The binder covers a helical surface of an Hpt domain-containing protein from Emcibacter, where hydrophobic and aromatic side chains lie beside polar and charged ones. It is a 90-residue minibinder, changed here one replacement at a time. Structures and outcomes are all computed rather than measured, with each replacement judged by how a prediction model scores the interface.

Target sequence: MTIVDENCLEELAVYLGDQLHEVLEKYISDGDAYVARLRDSLLAGDFKGLADIAHPLKSTSQQIGAGSVAAIAREIEVNARRENDLDYAELIDRLPEQFEQVERFLRDYMARQGTASTSASWPGS

Starting binder: SIPFEDLSKREKIRLLRRKIRRPLAEMLDNEEYAEAEEEEEDEAEVAEAVAAAYDSADALILRLLAEKLRAVMNSDEDEDEEEAARRRRR

The predicted pose of the binder on its target:
């Protein structure tokens, strides 16, 4: 199960170096706001709002490799732009757990990059 | 596992422009920009200006990439180093 594709993170790290961690912290901190804004738009019956919030969530999630979040956001965006009768609440309500799993992965990833200096070289052979 | 920093200046600029183009087009909501030819010499300036207008993770990515592109564009290491070496061989 791949909550985050590390290849996407490694690609960004090629260009951003240590600044990648700032990006990942921003993504983590924005999660609750996305959920709240999506819920507000749903309660207002605002299809355009749903689509306009889901679009940047999908885009950012794709860039960092958070494929499960991106897939949920894409489903919300596509259906909301078409004004389809969908259970948007069910999709939105899956996001908190997905963000929590993404956060856990990203913090572990960042910790591995910062503590890689712990070396136990064993010249076996 | 090709180190970006070991690439030539020209290759660094090419890769950074490719990496910036799609996110910038998404933020501008402008598909024509995404498909435009590479005649946009001020792309880093445009990207920085657009990113400064928003407080989001994708805007932060764009800003950092644009800053990197500008820093590489202002570097003369590859060409000056080779030219200086040739002058010293006389």
């Amino acid at each position: 199960m791949t909550i985050v594709d590390e290849n996407c993170l490694e690609e960004l790290a090629v260009y951003l170096g240590d600044q990648l961690h700032e990006v990942l912290e921003k993504y983590i901190s924005d999660g609750d706001a996305y959920v709240a804004r999506l819920r507000d738009s749903l309660l207002a019956g605002d299809f355009k709002g749903l689509a306009d919030i889901a679009h940047p969530l999908k885009s950012t999630s794709q860039q960092i490799g958070a494929g499960s979040v991106a897939a949920i956001a894409r489903e919300i965006e596509v259906n909301a732009r078409r004004e389809n009768d969908l259970d948007y609440a069910e999709l939105i309500d899956r996001l908190p757990e997905q963000f929590e799993q993404v956060e856990r992965f990203l913090r572990d990833y960042m910790a591995r990059q910062g503590t890689a200096s712990t070396s136990a070289s064993w010249p076996g052979s | 596992s090709i180190p970006f920093e070991d690439l030539s200046k020209r290759e660094k600029i090419r890769l950074l422009r490719r990496k910036i183009r799609r996110p910038l087009a998404e933020m501008l909501d402008n598909e024509e920009y995404a498909e435009a030819e590479e005649e946009e010499e001020d792309e880093a300036e445009v990207a920085e200006a657009v990113a400064a207008a928003y407080d989001s993770a994708d805007a932060l990515i764009l800003r950092l990439l644009a800053e990197k592109l500008r820093a590489v564009m202002n570097s003369d290491e590859d060409e000056d180093e080779e030219e200086a070496a040739r002058r010293r061989r006389r």

At the outset, binder F4, L16, K19 and L65 gather around target Y15. The binder's fourth helix lays A57, L60, I61 and L64 along target Q19, E22, V23, K26 and Y27, while its first helix reaches target H55 through E26. This design is the initial running best, against which a candidate is compared until another displaces it.

The first candidate, L60Y, ranks worse. In the fourth helix, the leucine rests against target E22, V23 and K26. Tyrosine adds a hydrogen bond to E22 but leaves K26, and binder E26 loses its bond to target H55. A branched aliphatic side chain may fit here better than a long, flat ring.

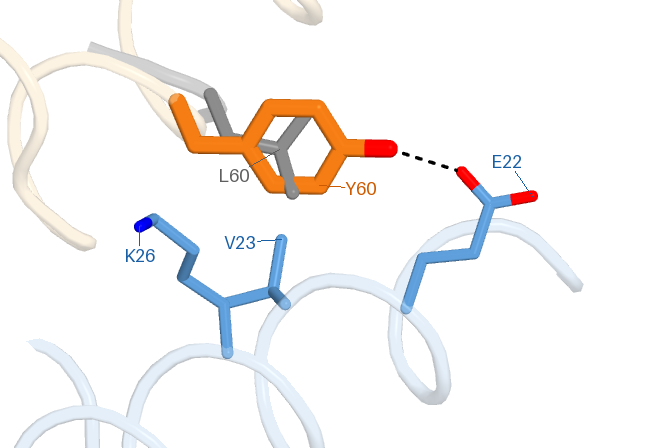
L60Y beside target E22, V23 and K26, with the old side chain gray, the new one orange and target residues blue. Only one of the repeated predictions is pictured each time, with dashes for its possible hydrogen bonds; some don't hold up in repeat predictions, and the text doesn't count them.

A57E is expected to be a weaker binder. The alanine, early in the fourth helix, nestles against target K26 and Y27, whereas glutamate only grazes K26. Binder D58 finds new partners in target Y34, R37 and P56, but the salt bridge from binder D55 to K26 breaks. The larger, charged side chain seems to push the binder out of its seat.

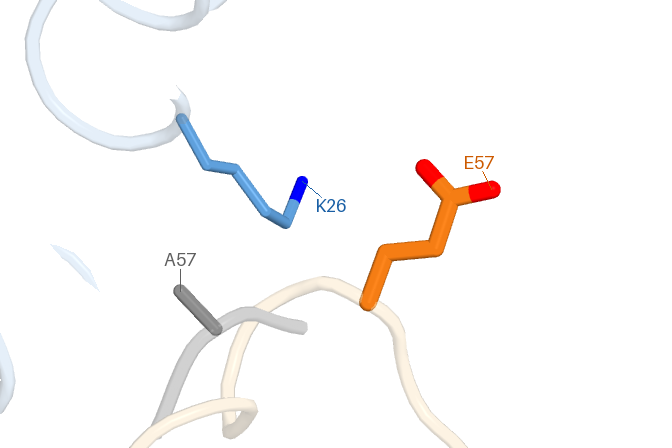
A57E near target K26, with the old binder laid onto the new pose.

E26I, in the first helix, leaves the ranking essentially unchanged. The glutamate's hydrogen bond to target H55 gives way to isoleucine contact with target S59, and the backbone of binder M27 bonds to H55 instead. With smaller gains and losses elsewhere, the exchange appears to balance out.

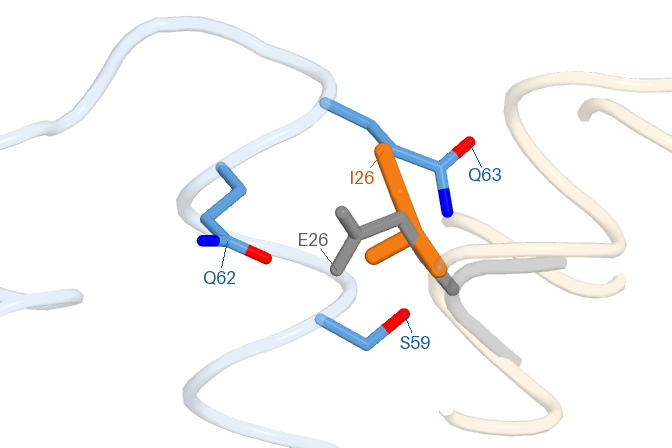
E26I with target S59, Q62 and Q63, the old binder laid onto the new pose.

P23S is computed to be favorable. The proline in the first helix hardly reaches target Q63, while serine makes a hydrogen bond to it. Binder D58 also gains bonds to target S59 and T60, although E26 loses its bond to H55. A small hydroxyl group suits this polar patch, and removing proline may also ease the helix. S23 is carried forward in the running best.

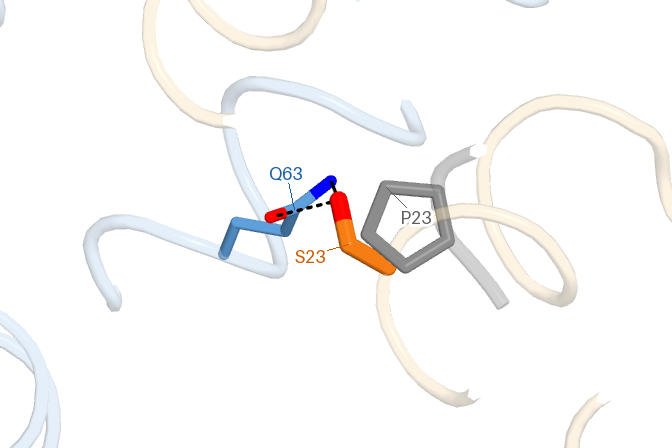
P23S next to target Q63.

I61V makes no appreciable difference to the score. From the fourth helix, both isoleucine and valine touch target L12, V23 and Q63, so the missing carbon appears to contribute little.

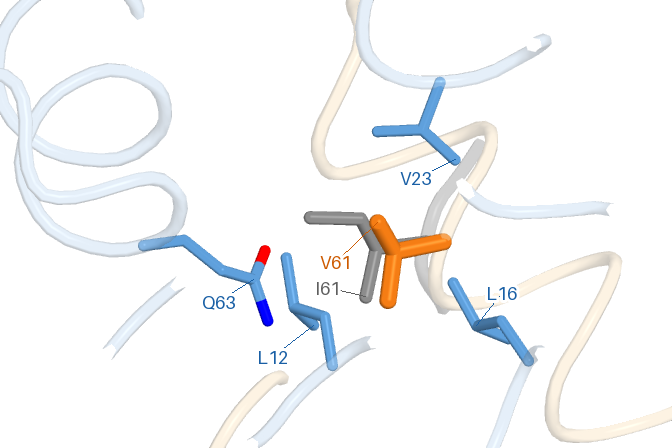
I61V among target L12, L16, V23 and Q63.

L28I is computed to be neutral. This first-helix leucine only brushes target H55, and isoleucine has no lasting partner, so little is at stake.

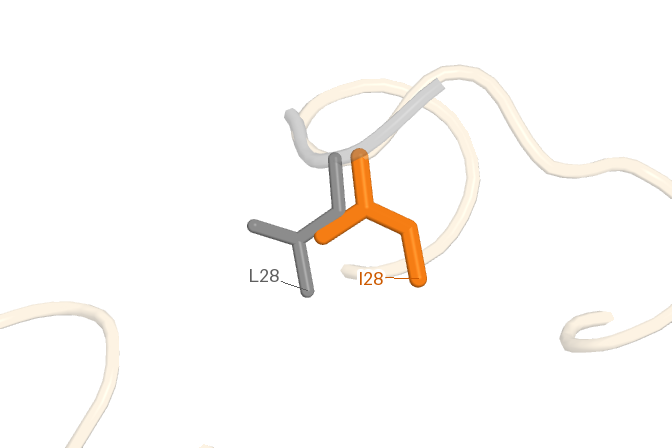
L28I, with no target residue close enough to be drawn.

L64H ranks level with the running best. The fourth-helix leucine leans on target Q19. Histidine keeps that contact and adds hydrogen bonds to Q19 and E22. Such bonds may gain little if these polar groups are equally well served by water.

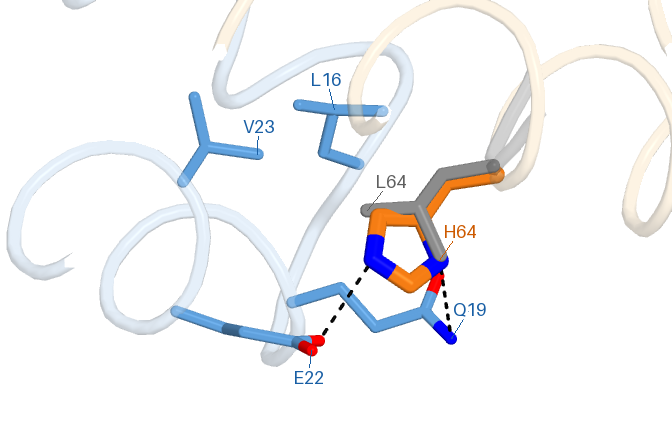
L64H with target L16, Q19, E22 and V23.

S56A is predicted to bind about as well as the running best. In the loop before the fourth helix, serine skims target K26, D30, Y34 and T60, and alanine skims all but T60. The hydroxyl seems dispensable.

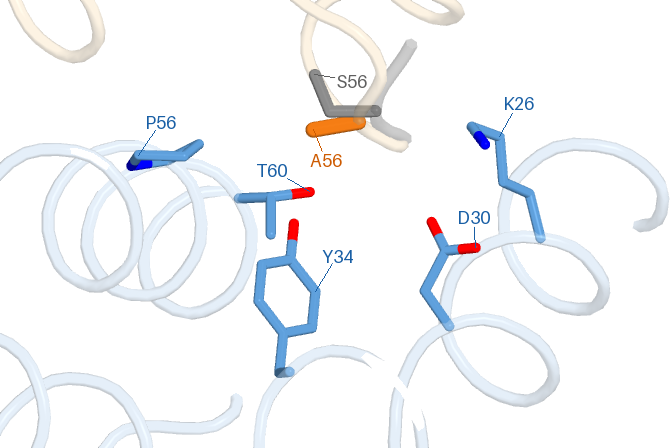
S56A near target K26, D30, Y34, P56 and T60.

I61M is predicted to bind better. Methionine meets the same target residues as isoleucine: L12, V23 and Q63. Elsewhere, binder D29 gains a salt bridge to target K58, binder E26 settles against Q63, and binder D58 against S59. The unchanged partners at position 61 do not explain the gain, but a longer, flexible, unbranched side chain may let the surfaces fit more closely. M61 joins S23 in the running best.

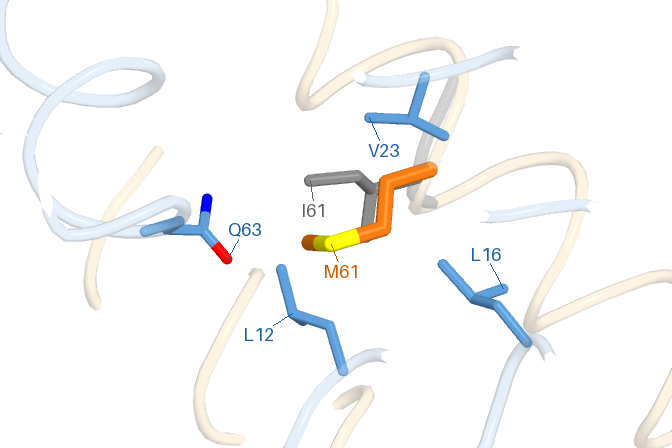
I61M among target L12, L16, V23 and Q63.

With D55N, the ranking holds steady. This loop residue trades its salt bridge to target K26 for a hydrogen bond to the same lysine, suggesting that a neutral polar partner is enough.

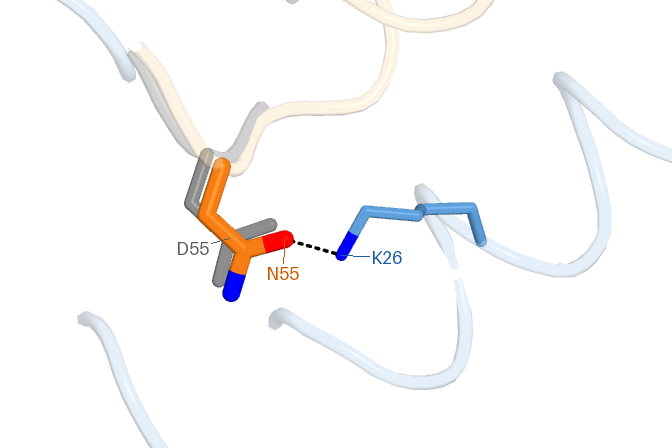
D55N beside target K26.

K68R is neither superior nor inferior by the score. The fourth-helix lysine donates a hydrogen bond to the backbone of target Y15. Arginine keeps it, and also touches target L16 and bonds to its backbone, while binder D58 loses a bond to target T60. Either long, basic side chain seems able to serve here.

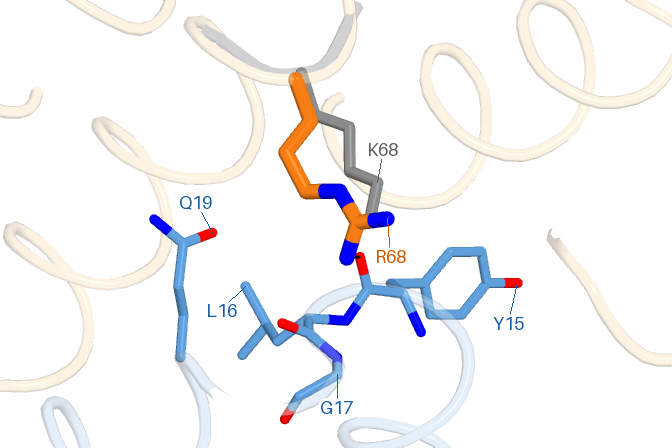
K68R with target Y15, L16, G17 and Q19.

E26Y has no clear computed effect. In the running best, the glutamate lies across target S59, Q62 and Q63. Tyrosine retains the glutamines but not S59, and the bond from binder D58 to target T60 again drops out. As with isoleucine, the negative charge looks unnecessary.

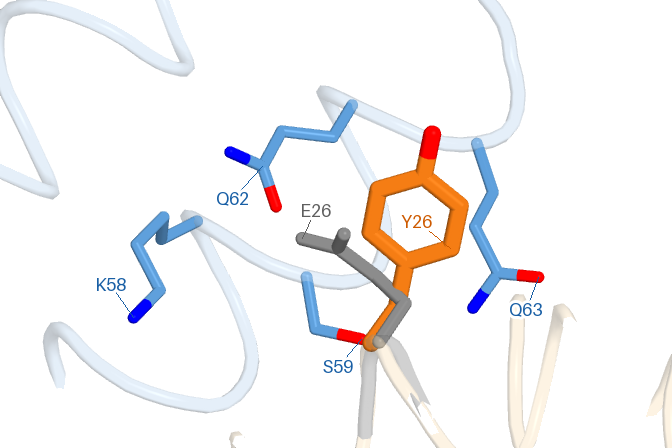
E26Y with target K58, S59, Q62 and Q63.

K12R scores much like the running best. Neither side chain at this first-helix position keeps hold of the target. The D58 bond to target T60 disappears here too, which suggests that it comes and goes with little consequence.

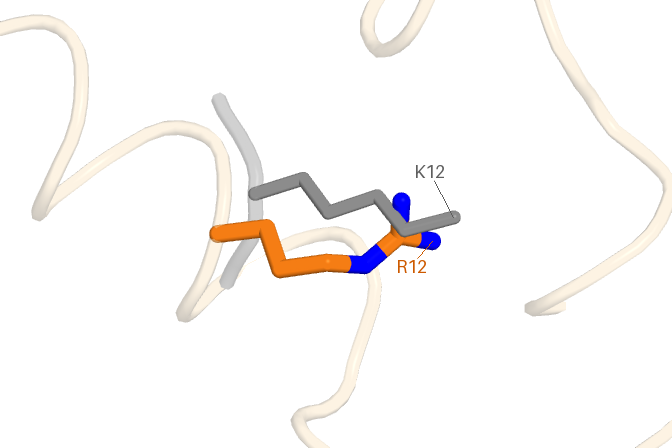
K12R, with no target residue near enough to be shown.

For L64Y, predicted binding is about the same. Tyrosine extends the leucine's contact with target Q19 to E22 and V23 and forms a hydrogen bond to E22, while binder M61 swaps target Q63 for L16. As with histidine, the site has room for a ring, but the added contacts bring no evident reward.

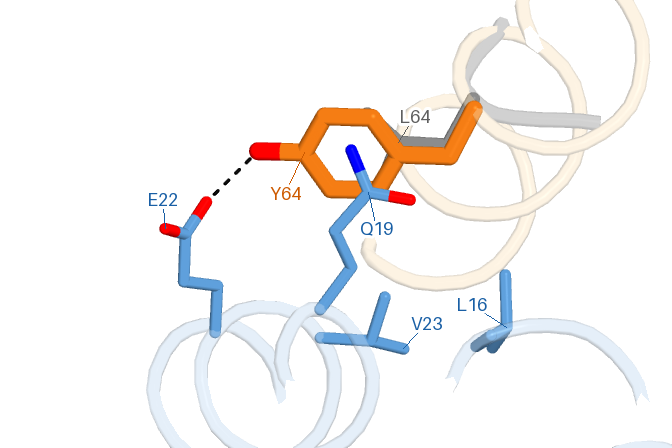
L64Y with target L16, Q19, E22 and V23.

E26M ranks on a par with the running best. Of the glutamate's partners, target S59, Q62 and Q63, methionine keeps only Q63, and binder D58 again loses a bond to target T60. A modest nonpolar contact appears sufficient.

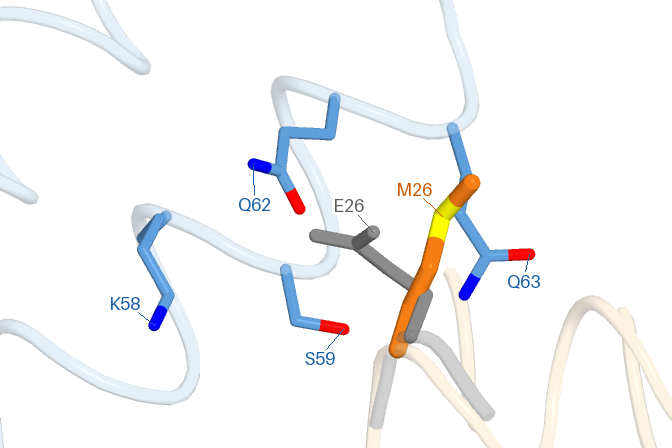
E26M with target K58, S59, Q62 and Q63.

P3T leaves the score about where it was. Neither proline nor threonine, in the loop at the binder's N-terminus, makes a persistent contact with the target.

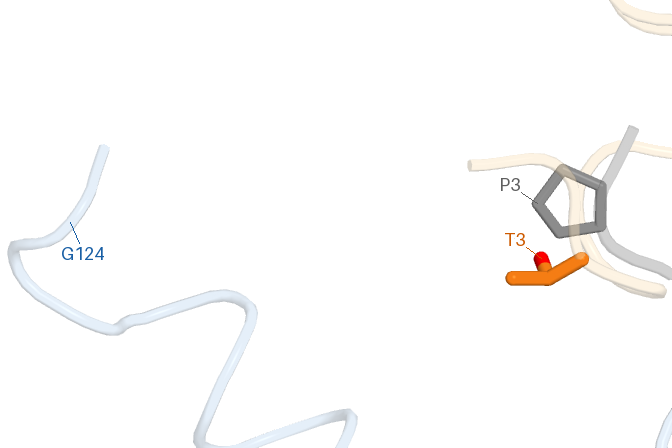
P3T with target G124.

A57H is expected to be a far weaker binder. Histidine gives up the alanine's contact with target Y27, but touches K26, D30, Y34 and T60 and makes hydrogen bonds to D30 and Y34. Meanwhile, binder D55 loses its salt bridge to K26, M61 leaves target V23, and binder E26 leaves Q63. Taken with A57E, this suggests a tight spot where a bulky side chain displaces the surrounding interface, whatever bonds it makes for itself.

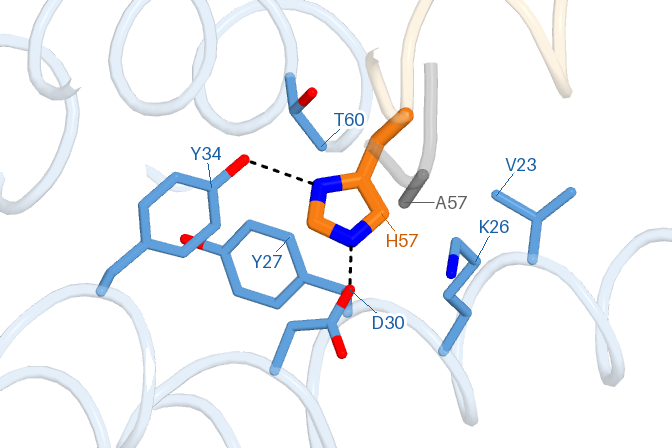
A57H among target V23, K26, Y27, D30, Y34 and T60.

E26D is computed to be unfavorable. Aspartate loses the glutamate's contacts with target S59, Q62 and Q63, and bonds to target H55 only through its backbone. Since isoleucine, tyrosine and methionine are tolerated, and each touches part of that patch, the likely problem is a short, charged side chain that covers none of it.

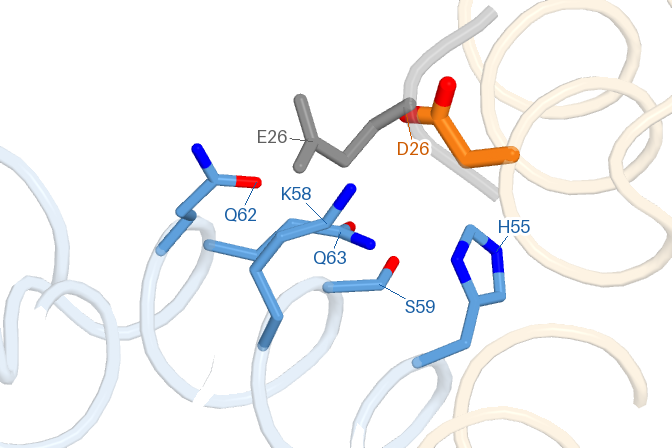
E26D with target H55, K58, S59, Q62 and Q63.

The best design overall is P23S+I61M. It ranks far better than the starting binder, and its interface is predicted with confidence.

Final binder: SIPFEDLSKREKIRLLRRKIRRSLAEMLDNEEYAEAEEEEEDEAEVAEAVAAAYDSADALMLRLLAEKLRAVMNSDEDEDEEEAARRRRR

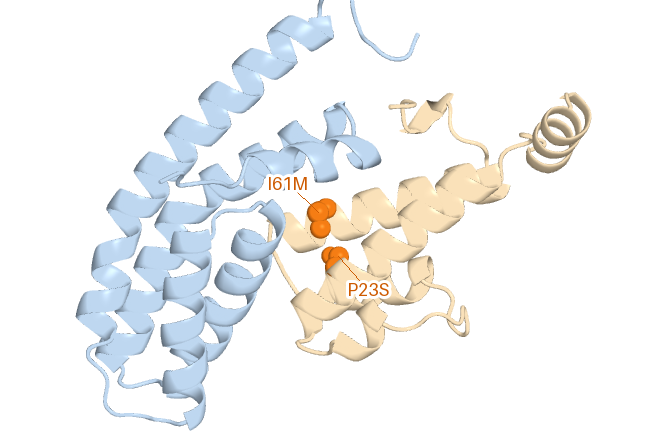
The final complex, with the target pale blue, the binder pale orange and the side chains that differ from the start shown as orange spheres.

For this target, the predictions favor a close fit by the fourth helix: a small alanine at binder position 57 against target K26 and Y27, leucine rather than tyrosine at 60 over E22, V23 and K26, and methionine rather than isoleucine or valine at 61 against L12, V23 and Q63. On the polar side, they favor serine at 23 bonding to target Q63, and a side chain at 26 with enough bulk to touch the S59, Q62 and Q63 patch, charged or not. Position 55 accepts aspartate or asparagine opposite target K26, position 68 accepts lysine or arginine at the backbone of target Y15, and position 64 accepts leucine or a ring.

The modelled interface also rests on residues that are never replaced here: binder F4, L15, L16, K19 and L65 around target Y15, binder D58 bonding to target S59, T60 and Q63, and binder D29 paired with target K58, though close to the like-charged E77. The predictions disfavor bulk at 57, tyrosine at 60 and aspartate at 26, and they give little reason to add a hydrogen bond at the expense of the surrounding fit.